A tyrosine, on a helical stretch that it shares with a leucine, is the most distinctive residue of the site considered here. The site belongs to a bacterial transcription activator effector binding domain-containing protein from Lactobacillales, of which the sequence may represent a single domain.

Target sequence: MNEQRFTMMNLASREMVGNIQDIIEIVSTVELNNYGEGRFQNGPTMVEFKPTEIENEEQTFKVYLPINEEVSGEGNDGVNWKWIPELDIKKVLRSRVPFDEGIETKLEEMKSYLQENSIPYEDRLILLFSKIYEEYWVDLVIPYV

The starting design was a minibinder of 63 residues, with two helices joined by a loop.

Starting sequence: SKRRERKLKTFQENKENMKKEFKELLKKKGITSPEIQKIYFKKFVQVLDTFESVLEKKVRLSR

Backbone model:
Amino acid sequence: MNEQRFTMMNLASREMVGNIQDIIEIVSTVELNNYGEGRFQNGPTMVEFKPTEIENEEQTFKVYLPINEEVSGEGNDGVNWKWIPELDIKKVLRSRVPFDEGIETKLEEMKSYLQENSIPYEDRLILLFSKIYEEYWVDLVIPYV
Amino acid sequence: SKRRERKLKTFQENKENMKKEFKELLKKKGITSPEIQKIYFKKFVQVLDTFESVLEKKVRLSR
């Protein structure tokens, strides 16, 4: 668990609606569709949402894809992409877990750390997905003040 | 569970066509180097295999 600056460059962004239980399918589908459109990723797929809504059956996610060329406007599938040249957050708490061990437990540990140290933080969670062998590993990123 | 099994089977039946279409996409993008094509193709196959694994897990869990 580390306090650090968080910077990601050259992101295609979209919003999606779904359930956290399906997030690996969501990530896999987005990656598959983007390769099918000829957009090749040069970094991890990222998903952003409000952790206070994690128990909802349905949430809005913001999805970011680090890619090798600028994208904006409507794709072949009717998805409207926004281009974000830089996502820069000066102060984040960051931790990594295997996805199968559960992000909720790690999220609560991270929130407890911030609360115990009297650090006000945003209702904002960013997940970064990396596939290592046949397992997803997830970085949890919480912006704080 | 029969809907999930059908979805998996349909995906499996279309995998080779998706690979063929991706090779054509590489050519359309001007990626003609065989070594670079192999790298991109390998990454695409990994994405396909990941998606298939998600479908397989859903079938297994649905009994």
């Amino acid at each position: 668990m580390n306090e650090q600056r968080f910077t990601m460059m050259n992101l295609a962004s979209r919003e999606m609606v779904g359930n956290i239980q399906d997030i690996i399918e969501i990530v896999s589908t987005v990656e598959l569709n983007n390769y099918g459109e000829g957009r090749f990723q040069n970094g991890p797929t990222m998903v952003e949402f409000k952790p206070t809504e994690i128990e909802n059956e349905e949430q809005t996610f913001k999805v970011y894809l680090p890619i090798n060329e600028e994208v904006s406007g409507e794709g072949n599938d009717g998805v409207n992409w926004k281009w974000i040249p830089e996502l820069d957050i000066k102060k984040v708490l960051r931790s990594r877990v295997p996805f199968d061990e559960g992000i909720e437990t790690k999220l609560e540990e991270m929130k407890s750390y911030l609360q115990e140290n009297s650090i006000p933080y945003e209702d904002r969670l960013i997940l970064l997905f990396s596939k290592i062998y046949e397992e997803y590993w997830v970085d949890l990123v919480i912006p704080y003040v | 569970s029969k809907r999930r099994e059908r979805k998996l089977k349909t995906f499996q039946e279309n995998k080779e066509n998706m690979k063929k279409e991706f090779k054509e996409l590489l050519k359309k993008k001007g990626i003609t180097s065989p070594e670079i094509q192999k790298i991109y193709f390998k990454k695409f196959v990994q994405v396909l295999d990941t998606f298939e694994s998600v479908l397989e897990k859903k079938v297994r869990l649905s009994r």

All structures and binding outcomes were computed with a model, and none was measured. Each variant was made from the best design so far, termed the parent, and compared with it. Mutations always refer to the binder.

## Variant 1: position 47

V47I came out ahead in the prediction and became the parent. The starting design had no reliable placement on the target, whereas Ile47, in the second helix, lay against the target's Glu31, Leu32 and Tyr35. Isoleucine keeps the branched, nonpolar character of valine and adds one carbon, which probably let it reach this largely hydrophobic surface.

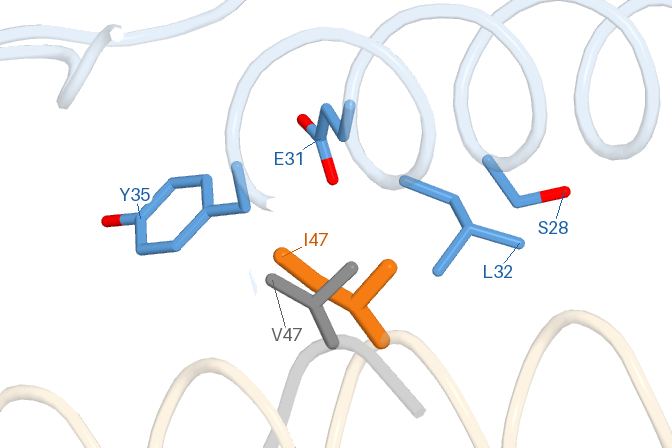
V47I beside target Ser28, Glu31, Leu32 and Tyr35, with the old side chain in gray, the new one in orange and target residues in blue. Here and below, any dashes link polar atoms that lie close in one sampled model; the text goes by what most predictions agree on, which may be fewer bonds.

## Variant 2: position 31

With I31V, predicted binding was essentially unchanged, and the parent was retained. Ile31, in the binder's loop, had rested on target Phe40, which the shorter valine only grazed. Binder Leu48 also lost its contact with target Leu32. Neither contact appeared to be decisive in this parent.

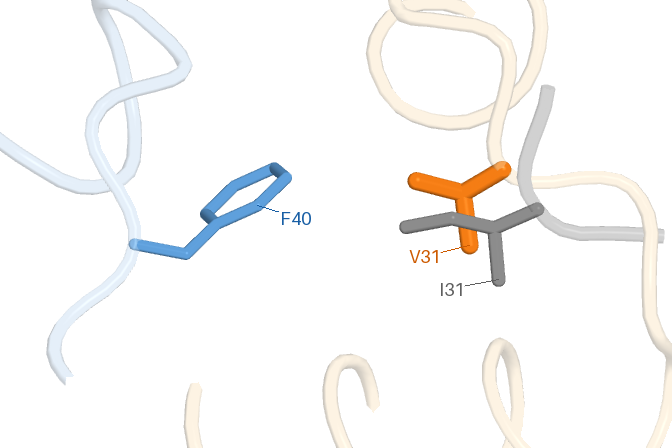
I31V next to target Phe40.

## Variant 3: position 25

L25I scored about level with the parent and was not adopted. In the first helix, Leu25 had lain against target Gly38, while isoleucine met Gly36; binder Lys29 shifted from target Gly38 to Phe40. Glycines offer only backbone to pack against, and either isomer seemed able to cover it.

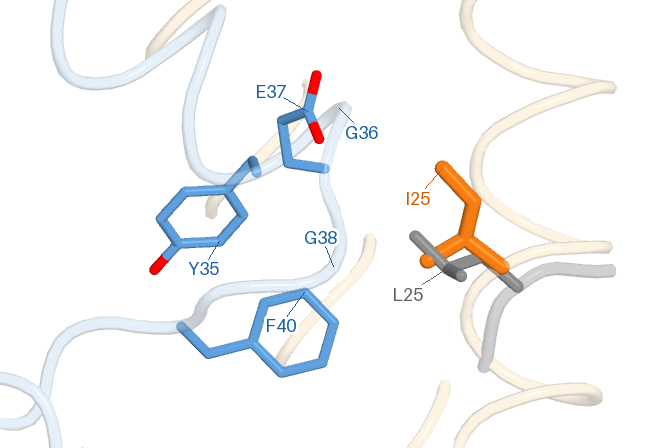
L25I alongside the target segment from Tyr35 to Phe40, including Gly36 and Gly38.

## Variant 4: positions 22, 43 and 46

Computed binding fell sharply with F22D/K43Q/Q46K, and the variant was discarded. In the parent, Phe22 of the first helix had contacted target Tyr35 and Phe40. On the second helix, Lys43 had lain along Tyr35, and Gln46 had brushed target Lys131. The variant had no dependable pose. Replacing an aromatic ring with a small carboxylate at a hydrophobic contact was a plausible cause, although a new lysine near Lys131 or the change at position 43 could also have contributed.

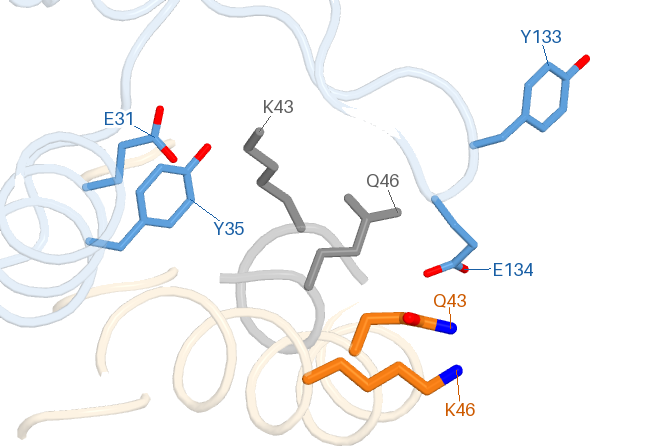
K43Q/Q46K overlaid on the parent's pose, near target Glu31, Tyr35, Tyr133 and Glu134.

## Variant 5: position 11

F11E was inferior by the score and was set aside. Phe11, in the first helix, had made only marginal contact with target Leu32, yet the glutamate variant could not be placed with confidence. So faint a contact did not explain the result. The ring may have helped hold the binder's helices together.

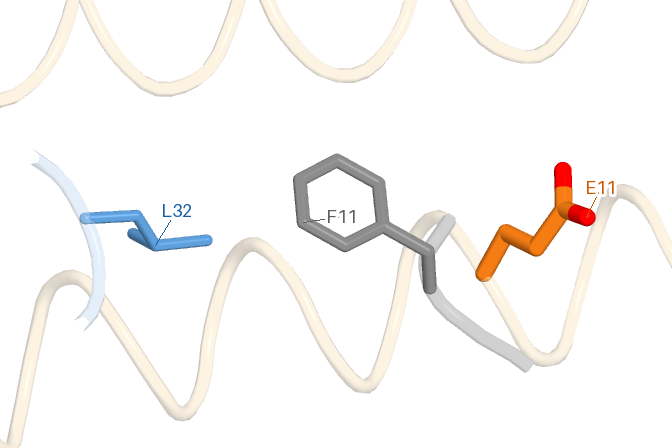
F11E superimposed on the parent's pose, with target Leu32.

## Variant 6: positions 11 and 22

F11Y/F22R came out far behind in the prediction and was rejected. The glancing contact of Phe11 with target Leu32 and the packing of Phe22 against target Tyr35 and Phe40 gave way to an uncertain pose. Both variants that put a charge at position 22 thus fared badly, whatever its sign, suggesting a preference for a nonpolar ring. Neither isolated that position, however, and Phe11 had already proved sensitive to replacement.

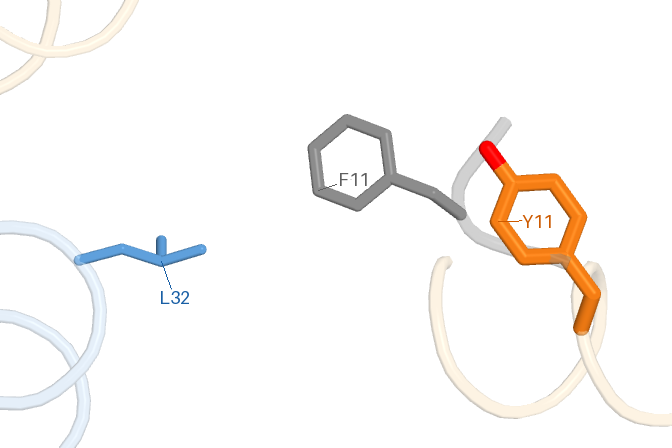
F11Y laid onto the parent's pose, near target Leu32.

## Variant 7: positions 44 and 54

Predicted binding was improved by F44Y/V54Q, and both mutations, in the second helix, were carried forward. Tyr44 kept the contacts that phenylalanine had made with target Leu32 and Tyr35. Val54 had reached only target Glu25, whereas the longer glutamine also lay against Ile24, and binder Thr50 gained a contact with target Ser28. An uncharged polar side chain may have suited this acidic end of the site, but the contributions of the two mutations could not be separated.

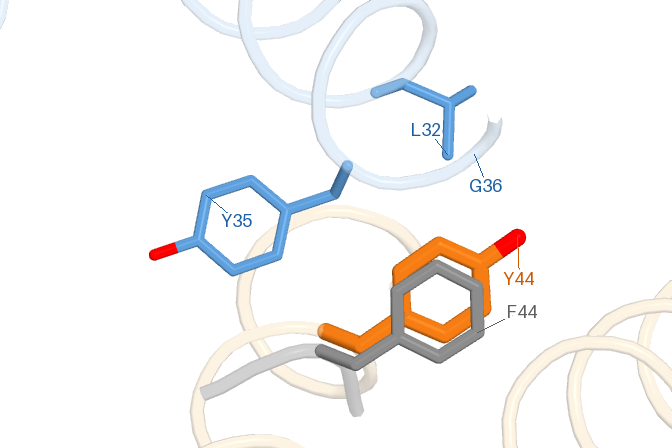
F44Y with target Leu32, Tyr35 and Gly36.

## Variant 8: positions 51 and 58

F51E/K58H greatly reduced predicted binding and was not kept. Phe51, in the second helix, had covered target Ser28, Thr29 and Leu32. Glutamate still touched Leu32 and formed hydrogen bonds to Ser28 and Thr29, but brought a negative charge close to target Glu25. Farther along the helix, Lys58 had formed salt bridges with target Asp22 and Glu25; histidine contacted and hydrogen-bonded only to Glu25. The new hydrogen bonds apparently could not offset the loss of a ring and the poorer charge match.

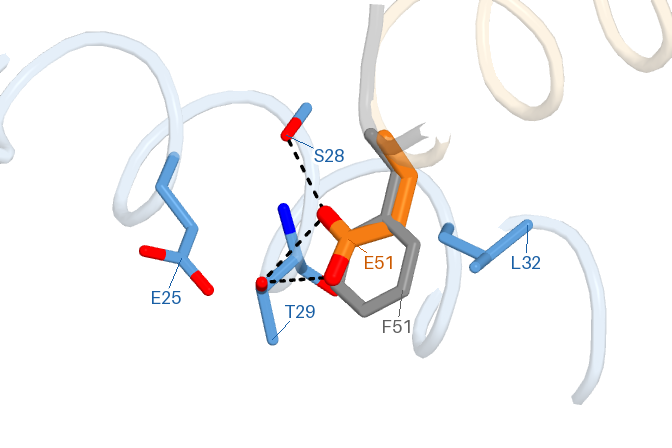
F51E among target Glu25, Ser28, Thr29 and Leu32.

## Variant 9: positions 40 and 46

Computed binding went down with Y40W/Q46H, so the parent stood. Early in the second helix, binder Tyr40 had met target Phe40, and tryptophan reached Tyr35 as well. His46 lay more fully against target Lys131 than glutamine had. These added contacts did not account for the decline. Binder Phe51 did lose its contact with target Ser28, so the bulkier side chains may have disturbed the seating of the helix.

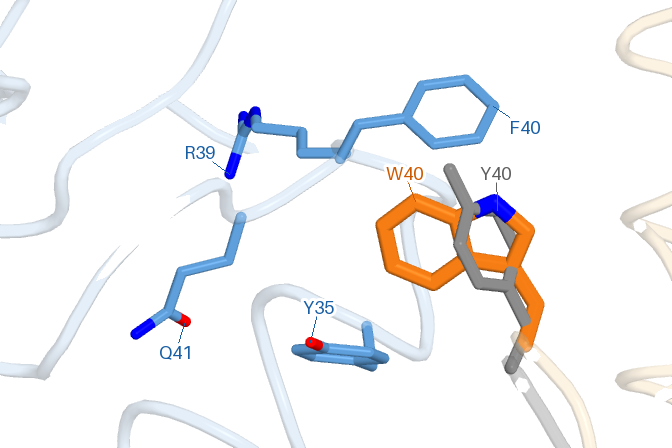
Y40W near target Tyr35, Arg39, Phe40 and Gln41.

## Variant 10: positions 54 and 58

Q54L/K58E was markedly inferior by the score and was dropped. Leu54 kept glutamine's contact with target Ile24 but lost that with Glu25. Glu58 replaced the salt bridges to target Asp22 and Glu25 with a like charge near Glu25. Binder Lys7 gained a salt bridge to Glu25, but Ile47 and Thr50 lost their respective contacts with target Glu31 and Ser28. Repulsion at the acidic patch was the likeliest explanation, in keeping with variant 8, although the leucine may have shared in the effect.

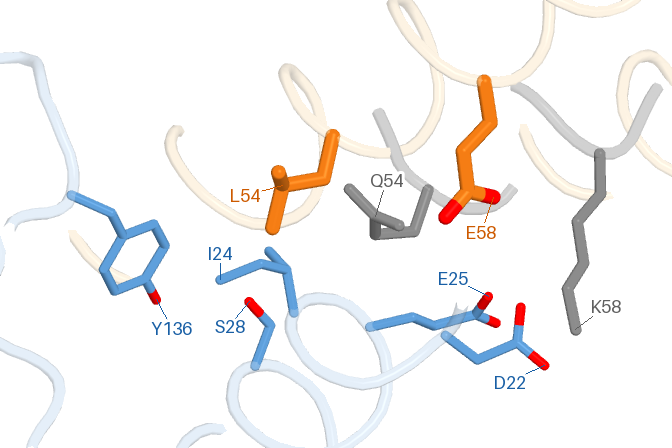
Q54L/K58E facing target Asp22, Ile24, Glu25, Ser28 and Tyr136.

## Variant 11: positions 25, 44 and 47

L25T/Y44S/I47Q fell far behind the parent in the prediction and was discarded. Leu25 had covered target Gly36 and Gly38, while Tyr44 and Ile47 had both pressed on target Leu32 and Tyr35, with Ile47 also reaching Glu31. No convincing pose remained. Introducing three polar side chains at once probably removed too much of the binder's hydrophobic face.

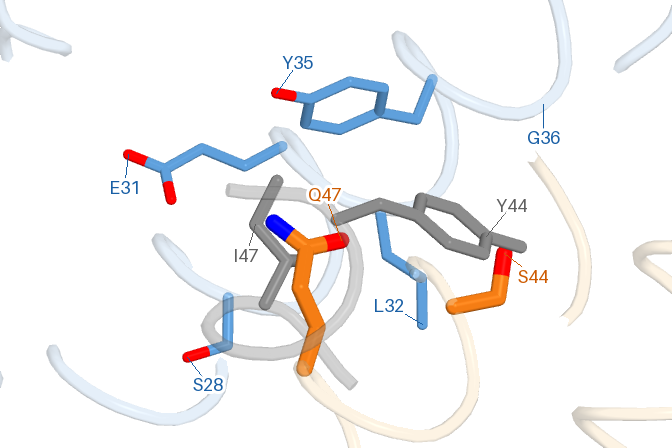
Y44S/I47Q with target Ser28, Glu31, Leu32, Tyr35 and Gly36.

## Variant 12: positions 44 and 57

For Y44S/K57R, predicted binding was reduced, and the mutations were not retained. The binder adopted a different pose, in which Ser44 scarcely reached target Leu32 and had lost tyrosine's contact with Tyr35. Position 57, late in the second helix, traded a faint contact with target Gln21 for an equally faint one with Glu135. Loss of the ring at position 44 therefore seemed the more probable cause.

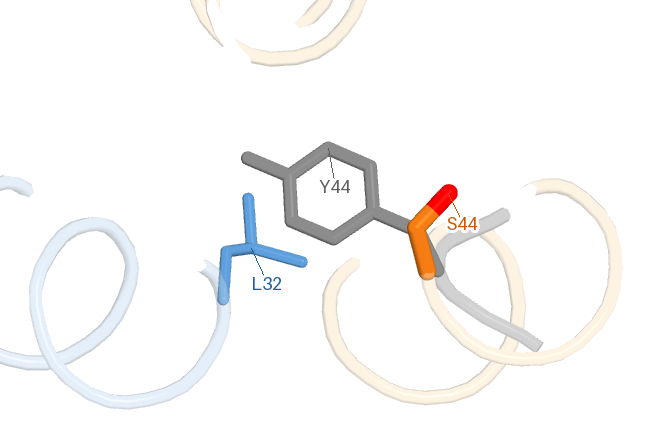
Y44S near target Leu32, with the parent binder laid onto the new pose.

## Variant 13: positions 29 and 54

Computed binding dropped steeply with K29M/Q54E, leaving the parent in place. Lys29, in the first helix, had lain against target Gly38 and formed a salt bridge with Glu69, and Gln54 had contacted target Ile24 and Glu25. The variant's placement was unreliable. Methionine could not form the salt bridge, and glutamate would have added negative charge beside Glu25, so either mutation could have weakened the electrostatic match.

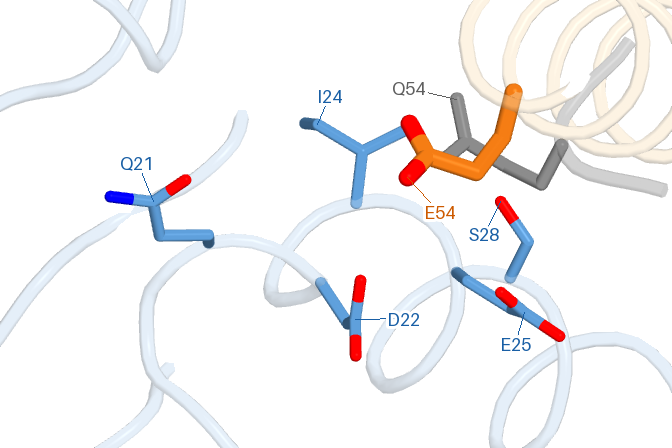
Q54E with target Gln21, Asp22, Ile24, Glu25 and Ser28.

## Variant 14: positions 40 and 47

Y40D/I47Y was much inferior by the score and was rejected. Binder Tyr40 had packed against target Phe40, and Ile47 against target Glu31, Leu32 and Tyr35, but the variant had no well-defined pose. Aspartate was a poor chemical partner for a phenyl ring, and tyrosine may have been too large for the space that isoleucine filled. Neither explanation was tested alone.

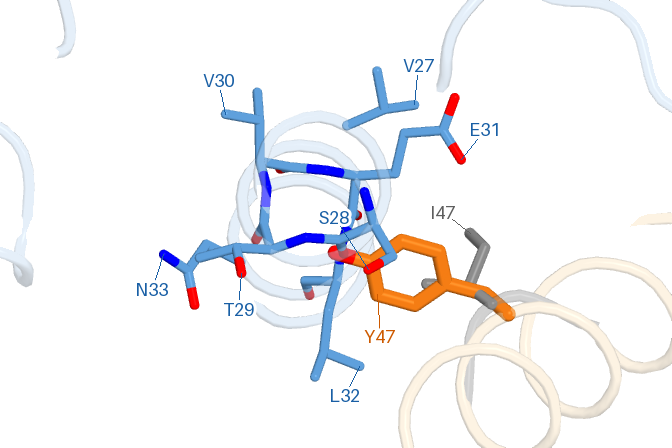
I47Y overlaid on the parent's pose, against the target stretch from Val27 to Asn33, including Glu31 and Leu32.

## Variant 15: positions 40, 46 and 51

Y40I/Q46S/F51Y came out ahead in the prediction and replaced the parent. Ile40 preserved the contact with target Phe40, so an aromatic ring seemed dispensable there. Ser46 formed a hydrogen bond to target Lys131, which glutamine had only skimmed. Tyr51 kept phenylalanine's contacts with target Thr29 and Leu32 but lost Ser28, which binder Ile47 now touched. The hydrogen bond and a closer fit were both plausible sources of the gain.

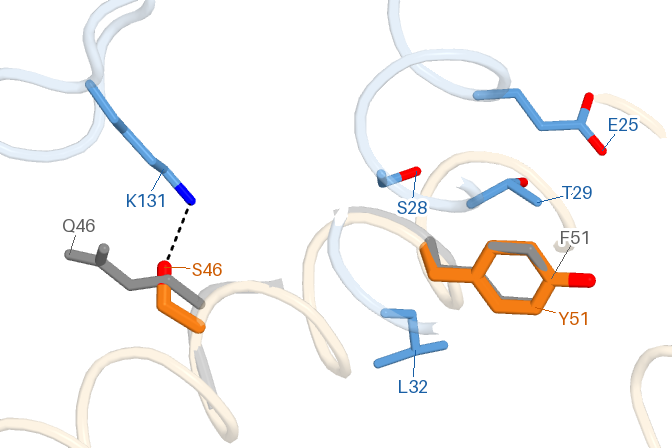
Q46S/F51Y with target Glu25, Ser28, Thr29, Leu32 and Lys131.

## Variant 16: positions 25, 38, 39 and 53

Computed binding went up with L25I/K38R/I39R/S53G, and all four mutations were kept. Leu25 had touched target Gly36 and Gly38, whereas isoleucine touched only Gly36, and binder Tyr51 lost its contact with target Thr29. Positions 38, 39 and 53, in the second helix, made no persistent target contact before or after. The contacts thus left the gain unexplained. L25I alone had been neutral in an earlier parent, which hinted at an indirect effect of the other mutations, perhaps through added positive charge near an acidic target.

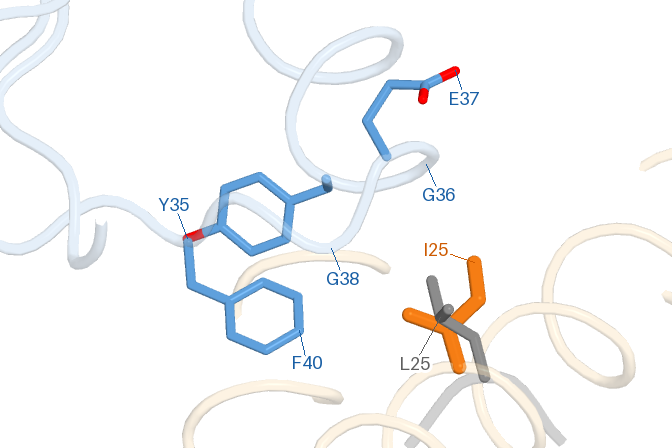
L25I beside target Tyr35, Gly36, Glu37, Gly38 and Phe40.

## The final design and the preferences of the site

Variant 16 was the best design overall. It was far superior to the starting design by the score, and its interface was predicted with confidence. It carried L25I/K38R/I39R/Y40I/F44Y/Q46S/V47I/F51Y/S53G/V54Q.

Final sequence: SKRRERKLKTFQENKENMKKEFKEILKKKGITSPEIQRRIFKKYVSILDTYEGQLEKKVRLSR

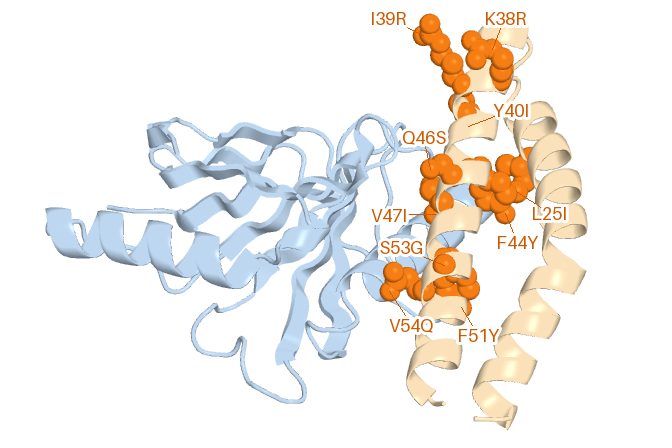
The final complex, with the target in pale blue, the binder in pale orange and side chains that differ from the start as orange spheres.

The predictions favored a hydrophobic face over target Leu32, Tyr35 and Phe40. At its center were isoleucine at binder position 47, the only gain traced to a single mutation, and aromatic rings at 44 and 51, supported by Leu48 and the side chain of Lys43. Binder Phe22 and Ile40 bridged Tyr35 and Phe40, while Leu26 and Ile31 also covered Phe40. Position 25 accepted leucine or isoleucine, and position 31 tolerated valine.

At the edges, the predictions favored positive charge opposite the target's acids: binder Lys58 paired with Asp22 and Glu25, Lys7 with Glu25, and Lys29 with Glu69. Uncharged polar binder residues completed the interface, with Gln54 at target Ile24 and Glu25, Thr50 at Ser28 and Tyr136, and Ser46 at Lys131.

The predictions disfavored replacing binder Phe11 with glutamate. They also disfavored variants with glutamate at 51, 54 or 58, a charge at 22, aspartate or tryptophan at 40, serine at 44, or glutamine or tyrosine at 47, although these changes were only seen in combination with others.